# Designing a minibinder against a Halomicrobium DUF7344 protein

A single cysteine sits among arginines and histidines on a largely helical patch of our target, a DUF7344 domain-containing protein from Halomicrobium. What should a binder offer such a surface? The structures and outcomes that follow are all computed, so every statement about binding is a prediction and none is a measurement.

Target sequence: MTEHGSLPTDASDDKPDHVLRLLASETRRATLRELRSEPSRSLDALADAVADSGDVSVESTERLSRRLHHCHLPRLETAGVCRYDPDKSRVDYVGDETVEAVLSLLEE

Starting minibinder, 92 residues: PMYLRIFREKVKEANGDIDKLINAYYYLLKSTNNHDDHLYAVELVISNVPKKDAEDVADLIVELFEDAFEDKPDEIAQVRELAYKLARERGR

Computed backbone of the complex, before any changes:
């Protein structure tokens, strides 16, 4: 059995802390909301949607796209909530039960 | 160390391209936990960015470091201070 669940990084007592840190970013929260609404889209379409949402202050869509590409989408993918293919410029929402529960609480 | 040589090569090959410079920075962050290397990387990346882009690159550097080393607030503060100092100097 080669299941990765035996690693310390899968310890359940650390997961709420990790999720809270993931969701501390207004940009990541807005990105997740847009991905829940339309689960498959290009990076540019996602950046436009996040910028148009009014939930985050953006200087330009170009700068937002760059931050999504380098920072936010990789972080969200590592957390297992999306898949990001930078070569094809595609983002696909996967979701995570804990992340969605915490995000719903913060939306209040 | 080999990762420093590779890092320097990636910065040189970037030839001022922001996305390639940030990729080089990310490679260095993943290669080492040595804080002196992290500070060196800030200096090398910002000194190779076009003057008009220095503040944008500093912002990306800080955000990437904060995400990678969330549990190290003193190191985050040092990276932030250095990145913005160098960006201001670069943009003059």
């Amino acid at each position: 059995m080669t299941e990765h669940g035996s690693l310390p990084t899968d310890a359940s007592d650390d997961k709420p802390d990790h999720v809270l840190r993931l969701l501390a970013s207004e940009t990541r929260r807005a990105t997740l909301r847009e991905l829940r609404s339309e689960p498959s889209r290009s990076l540019d379409a996602l950046a436009d949607a996040v910028a148009d949402s009014g939930d985050v202050s953006v200087e330009s869509t170009e700068r937002l796209s760059r931050r999504l590409h380098h920072c936010h989408l990789p972080r969200l993918e590592t957390a297992g909530v999306c898949r990001y293919d930078p070569d094809k410029s595609r983002v696909d929402y996967v979701g995570d039960e804990t992340v969605e529960a915490v995000l719903s609480l913060l939306e209040e | 160390p080999m990762y420093l040589r590779i890092f320097r090569e990636k910065v040189k090959e970037a030839n001022g391209d922001i996305d390639k410079l940030i990729n080089a920075y990310y490679y260095l962050l993943k290669s080492t936990n040595n804080h002196d290397d992290h500070l060196y990387a800030v200096e090398l990346v910002i000194s190779n960015v076009p003057k008009k882009d220095a503040e944008d690159v500093a912002d990306l550097i800080v955000e990437l470091f904060e995400d990678a080393f969330e549990d190290k607030p003193d190191e985050i503060a040092q990276v932030r201070e250095l990145a913005y100092k160098l960006a201001r100097e670069r943009g003059r």

The binder meets the target with helix 2, helix 4 and the loop after helix 4. Each step makes one or two swaps in the parent sequence, meaning the highest-ranked design so far. Swaps are always in the binder.

## Helix 4 and the target's arginines

What happens when D67->N/E70->Y removes negative charge from the end of helix 4 and the adjoining loop?

Result: The pair is predicted to be neutral, and the parent sequence stays. D67 forms salt bridges with target R28 and R75, whereas N67 only grazes R28 and C71. Y70 lies against target R21 as E70 does, but without the glutamate's bridges to R21 and R75. Either these bridges are worth little, or one swap offsets the other.

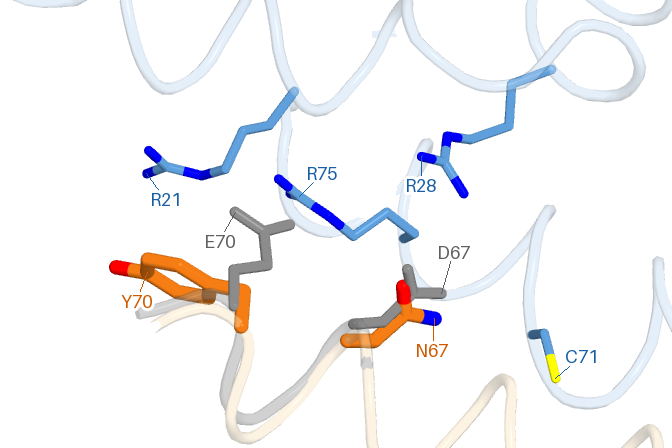
D67->N/E70->Y, with old side chains in gray, new ones in orange, and target R21, R28, C71 and R75 in blue. These views use one predicted model apiece and draw its polar contacts as dashes; the text counts only contacts that most of the models share.

How does L60->E fare, placing an acid on helix 4 opposite the arginines?

Result: It ranks far lower and is dropped. L60 rests against target R66 and R67, but the variant cannot be placed reliably on the target, so we have no new contacts to read. An arginine has a hydrocarbon stem beneath its charged tip, and leucine may suit those stems much better than glutamate does.

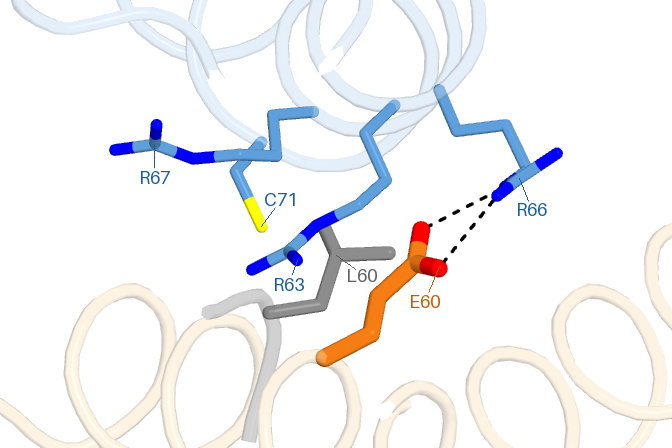
L60->E beside target R63, R66, R67 and C71.

What about D67->W, which trades a small acid on helix 4 for a large aromatic ring?

Result: Computed binding goes up, and W67 enters the parent sequence. The salt bridges to target R28 and R75 give way to packing against P74 and R75. A proline ring and an arginine both make good surfaces for a flat indole, and covering them probably repays the lost charge pairing.

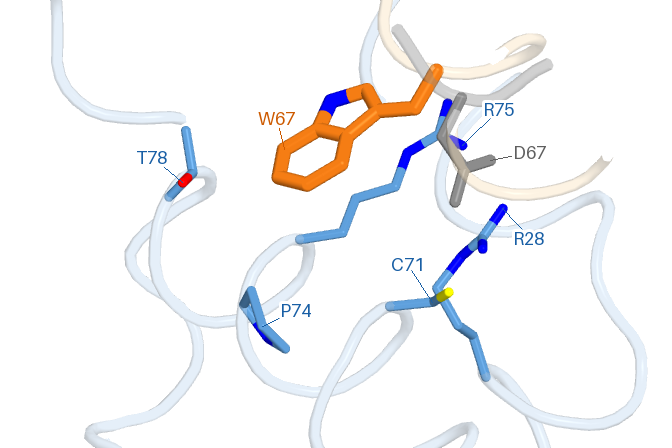
D67->W among target R28, C71, P74, R75 and T78.

And an aromatic ring earlier in the same helix, with L60->F?

Result: This variant scores below the parent sequence, so L60 stays. Phenylalanine keeps leucine's contacts with target R66 and R67 and also reaches H70 and C71, but binder D56 loses a salt bridge to R66. The ring may crowd that arginine. Touching more residues need not mean fitting them better.

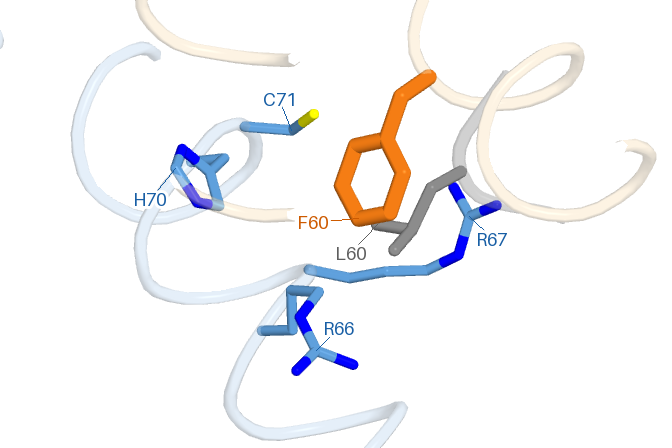
L60->F with target R66, R67, H70 and C71.

Suppose we put a lysine in a loop and a small amide on helix 4: where does N15->K/W67->N rank?

Result: It ranks lower, and neither swap is kept. Position 15 has no lasting contact with the target in either form. N67 hydrogen-bonds to target R75 and the backbone of C71 and still leans on R75, but the tryptophan's contact with P74 is gone. Losing the ring is the likelier cause, although this step does not separate the swaps.

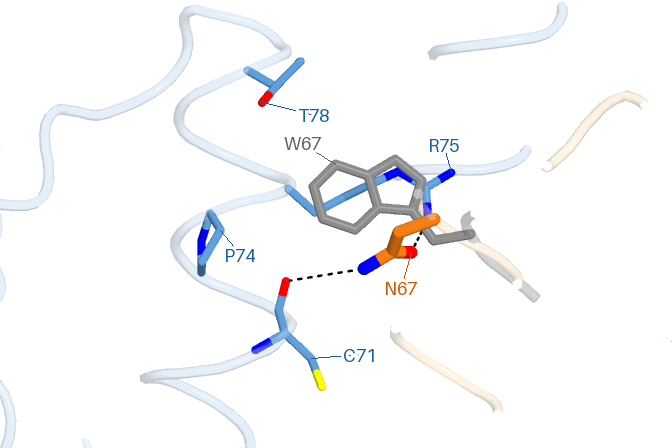
W67->N near target C71, P74, R75 and T78.

Does lengthening a helix 4 acid by one carbon, D59->E, matter?

Result: Computed binding is about unchanged, and D59 remains. Either acid forms a salt bridge with target R67. The glutamate gives up the aspartate's packing on that arginine, while binder D56 gains a backbone hydrogen bond to it, so the small adjustments seem to cancel.

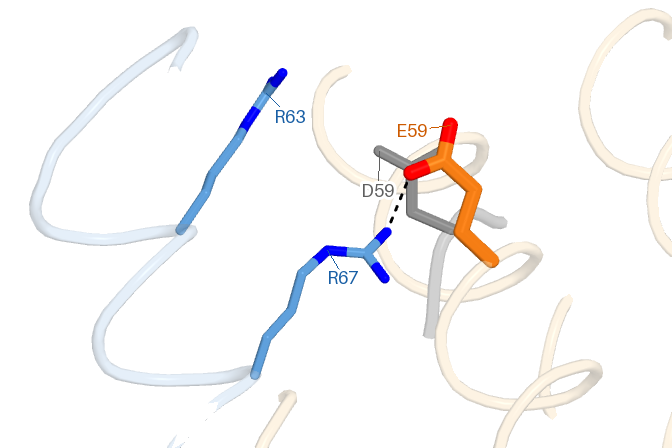
D59->E opposite target R63 and R67.

What if E63->A/E70->D shortens two glutamates, one on helix 4 and one in the loop?

Result: The combination is predicted to be deleterious and is set aside. E63 bridges to target R28 and R67 and lies against C71, whereas alanine only brushes the cysteine. D70 retains the packing and bridge with target R21 but loses the bridge to R75. The binder also shifts on the target, and either shortening could be responsible.

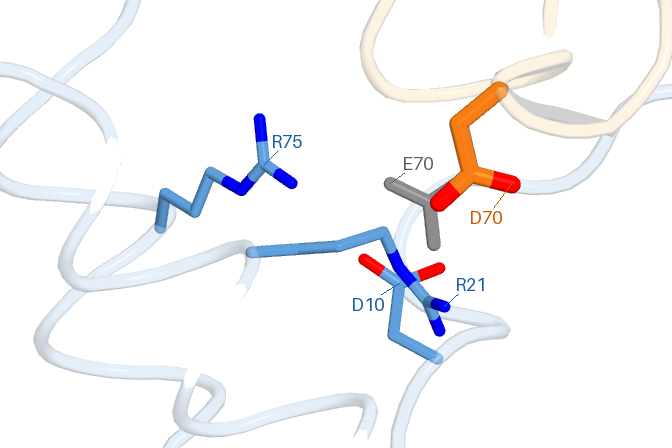
E70->D with target D10, R21 and R75, the old binder overlaid on the new pose.

What comes of Y26->S/E63->D, which removes a ring from helix 2 and shortens the acid at 63?

Result: The variant ranks higher and becomes the parent sequence. Neither residue at 26 holds a steady contact with the target. D63 keeps the bridge to target R67 and the contact with C71, but lets go of R28. As the binder resettles, its L60 reaches target H70 and its D59 loses the bridge to R67. The new seating may explain the gain, but we cannot credit either swap alone.

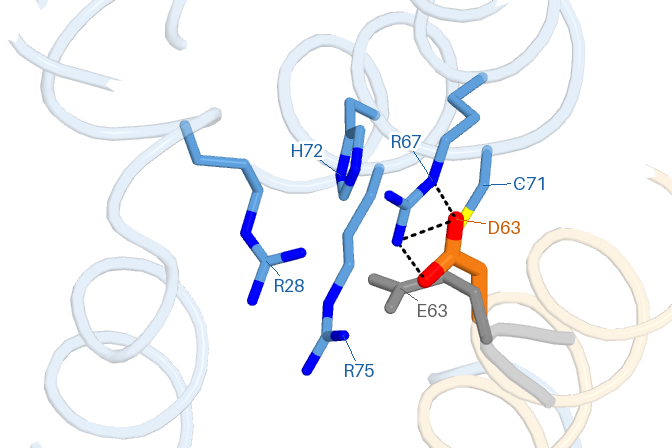
E63->D amid target R28, R67, C71, H72 and R75.

## The end of helix 4, its loop and the tail

On this parent sequence, what does W67->N/E70->Y do, taking a ring off the helix and putting one in the loop?

Result: Computed binding goes down sharply, and the pair is discarded. By now W67 nestles against target L7, P8, P74, R75 and T78, of which N67 keeps only R75, with a hydrogen bond. Y70 stays on target R21 but lacks the glutamate's hydrogen bond to H18 and its bridges to R21 and R75. The binder moves, restoring its D59 bridge to R67 and drawing its L60 off H70. Both swaps remove contacts, so this step alone cannot divide the blame.

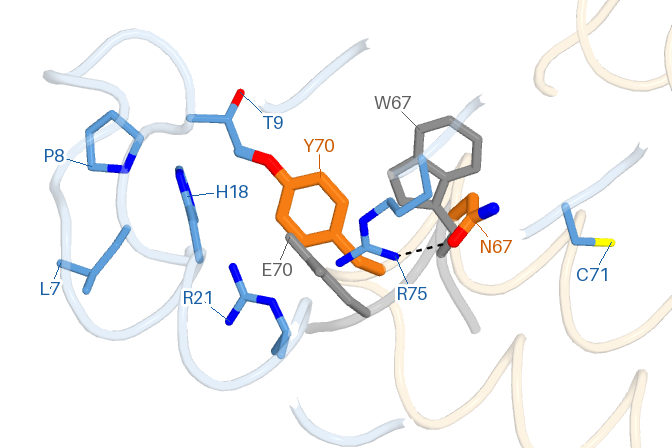
W67->N/E70->Y with target L7, P8, T9, H18, R21, C71 and R75.

How about W67->N/A68->L, which pairs the amide with a larger hydrophobic neighbor?

Result: It scores far below the parent sequence, which stands. The tryptophan's broad packing is replaced by a hydrogen bond to the backbone of target C71, and position 68 engages the target neither as alanine nor as leucine. The pose changes, and binder D19 stops packing against target H70. The leucine apparently cannot stand in for the missing ring.

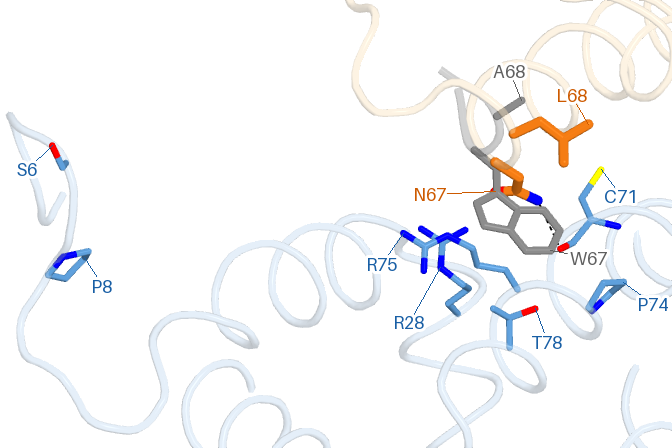
W67->N/A68->L with target S6, P8, R28, C71, P74, R75 and T78.

Does R92->Q, removing a positive side chain from the binder's tail, make a difference?

Result: The swap is predicted to be neutral and is not carried forward. Neither side chain settles on the target, which probably explains why the charge counts for so little here.

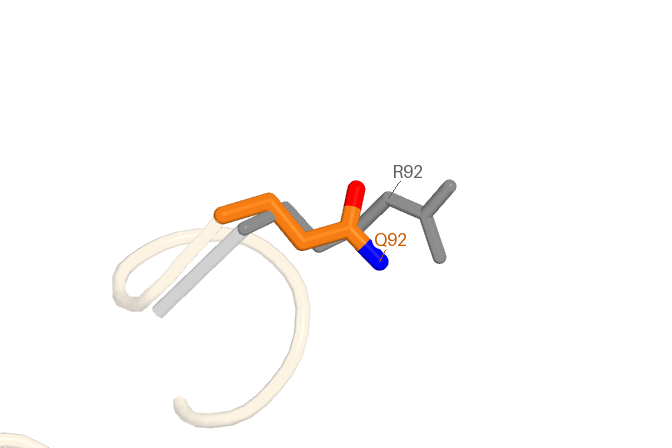
R92->Q, with no target residue near enough to draw.

What does the loop swap E70->Y do by itself?

Result: It scores above the parent sequence and is adopted. Tyrosine keeps the packing against target R21 while giving up the hydrogen bond to H18 and the bridges to R21 and R75. In the shifted pose, binder D63 gains a salt bridge and a backbone hydrogen bond with R75, and W67 gains a backbone hydrogen bond with R21. Binder D19 and L60 lose their packing on target H70, and W67 leaves P74.

The ring may favor a better seating around R21 and R75. This variant differs from the much lower-ranked W67->N/E70->Y only at position 67, which isolates the predicted value of the tryptophan.

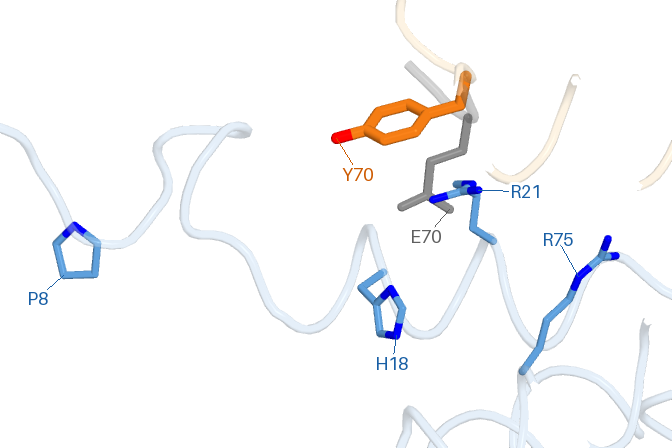
E70->Y beside target P8, H18, R21 and R75.

## Helix 2 and the surface around target R66

What happens when I18->W/I22->Y brings aromatic rings to helix 2?

Result: The pair is predicted to be strongly deleterious, and both isoleucines stay. W18 touches target R66 as I18 does, but position 22 leaves H70 to lie on C71 and hydrogen-bond to R75. The binder is displaced, breaking its D19 bridge to R66 and its D56 contacts with R63. In exchange, binder E55 bridges to R63, D56 rests on R66 and D59 on R67. One or both rings are probably too bulky for the earlier fit.

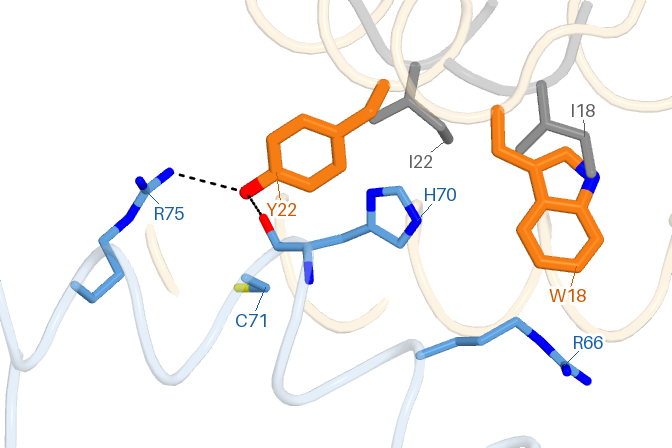
I18->W/I22->Y with target R66, H70, C71 and R75, the old binder superimposed on the new pose.

Where does D56->L/F65->Y, a pair of swaps on helix 4, land?

Result: It ranks about level, leaving the parent sequence as it is. L56 preserves the aspartate's packing on target R63 but not its bridges to R63 and R66, and binder L60 comes off R66. Position 65 makes no sustained contact either way. The contacts do not explain why these losses cost so little.

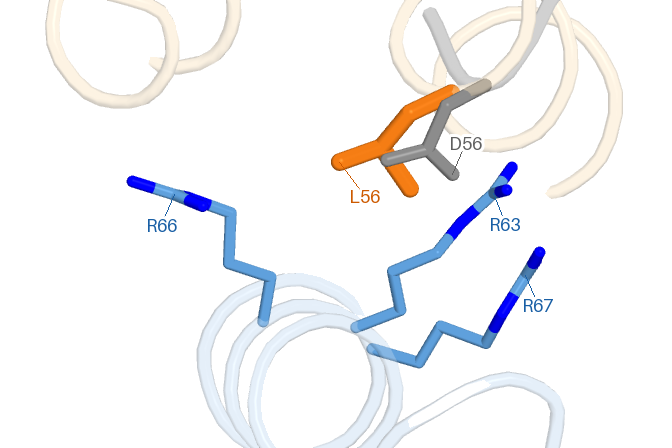
D56->L facing target R63, R66 and R67.

What do we get from D19->Y, exchanging an acid on helix 2 for a ring?

Result: Computed binding goes down, so D19 is retained. Aspartate forms a salt bridge with target R66 and a hydrogen bond with H70. Tyrosine instead spreads over R66, H69 and H70, and binder L60 loses touch with R66. Here, specific polar pairing seems to be worth more than added surface.

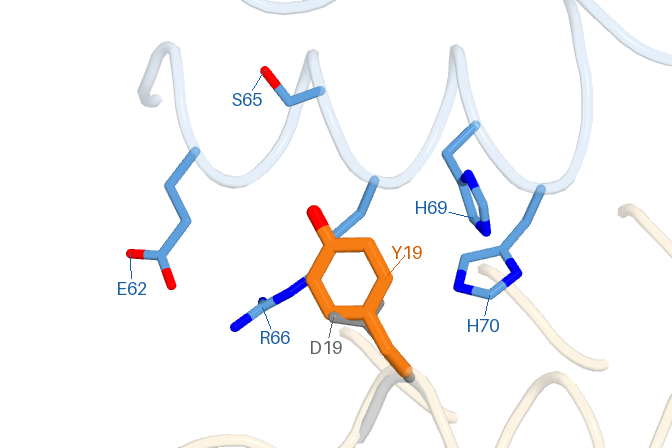
D19->Y near target E62, S65, R66, H69 and H70.

Does S26->V, from a small polar side chain to a branched hydrophobic one on helix 2, change the ranking?

Result: It scores about the same, and S26 stays. Neither residue makes steady contact with the target, though binder D63 slips off target C71. The serine's hydroxyl therefore appears dispensable.

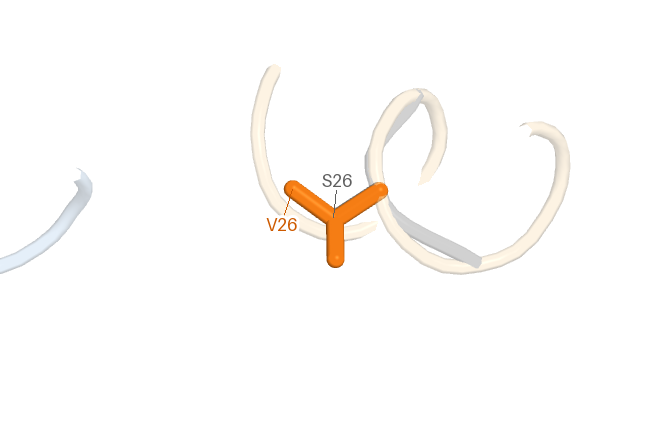
S26->V, with the old binder laid over the new pose and no target residue within drawing range.

## The interface as a whole

The best design of the series carries Y26->S/E63->D/D67->W/E70->Y. It ranks far above the start, and its interface is predicted with confidence.

Final sequence: PMYLRIFREKVKEANGDIDKLINAYSYLLKSTNNHDDHLYAVELVISNVPKKDAEDVADLIVDLFEWAFYDKPDEIAQVRELAYKLARERGR

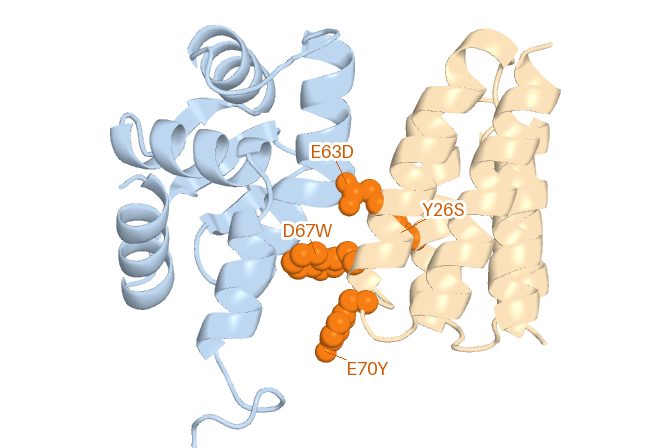
The final complex, with the target in pale blue, the binder in pale orange and side chains that differ from the start as orange spheres.

So what does this target want? Despite its many arginines, the predictions favor a mixture of acids and hydrophobic surfaces. At one end they favor rings: binder W67 against target R21, L22 and R75, with Y70 also on R21. In the middle they favor leucine at 60, against target R66 and R67, and they accommodate a short acid at 63, touching C71 and pairing with R75. Binder L64 also covers the cysteine, but is never varied.

On helix 2, the predictions favor an acid at 19 for target R66 and H70, with moderately sized aliphatic residues at 18 and 22. Binder D56 and D59 both bridge to target R63, yet tolerate the replacements tried.

The changes to avoid, by these predictions, are asparagine in place of W67, glutamate or phenylalanine at 60, tyrosine at 19, large rings at 18 and 22 together, and alanine at 63 combined with aspartate at 70.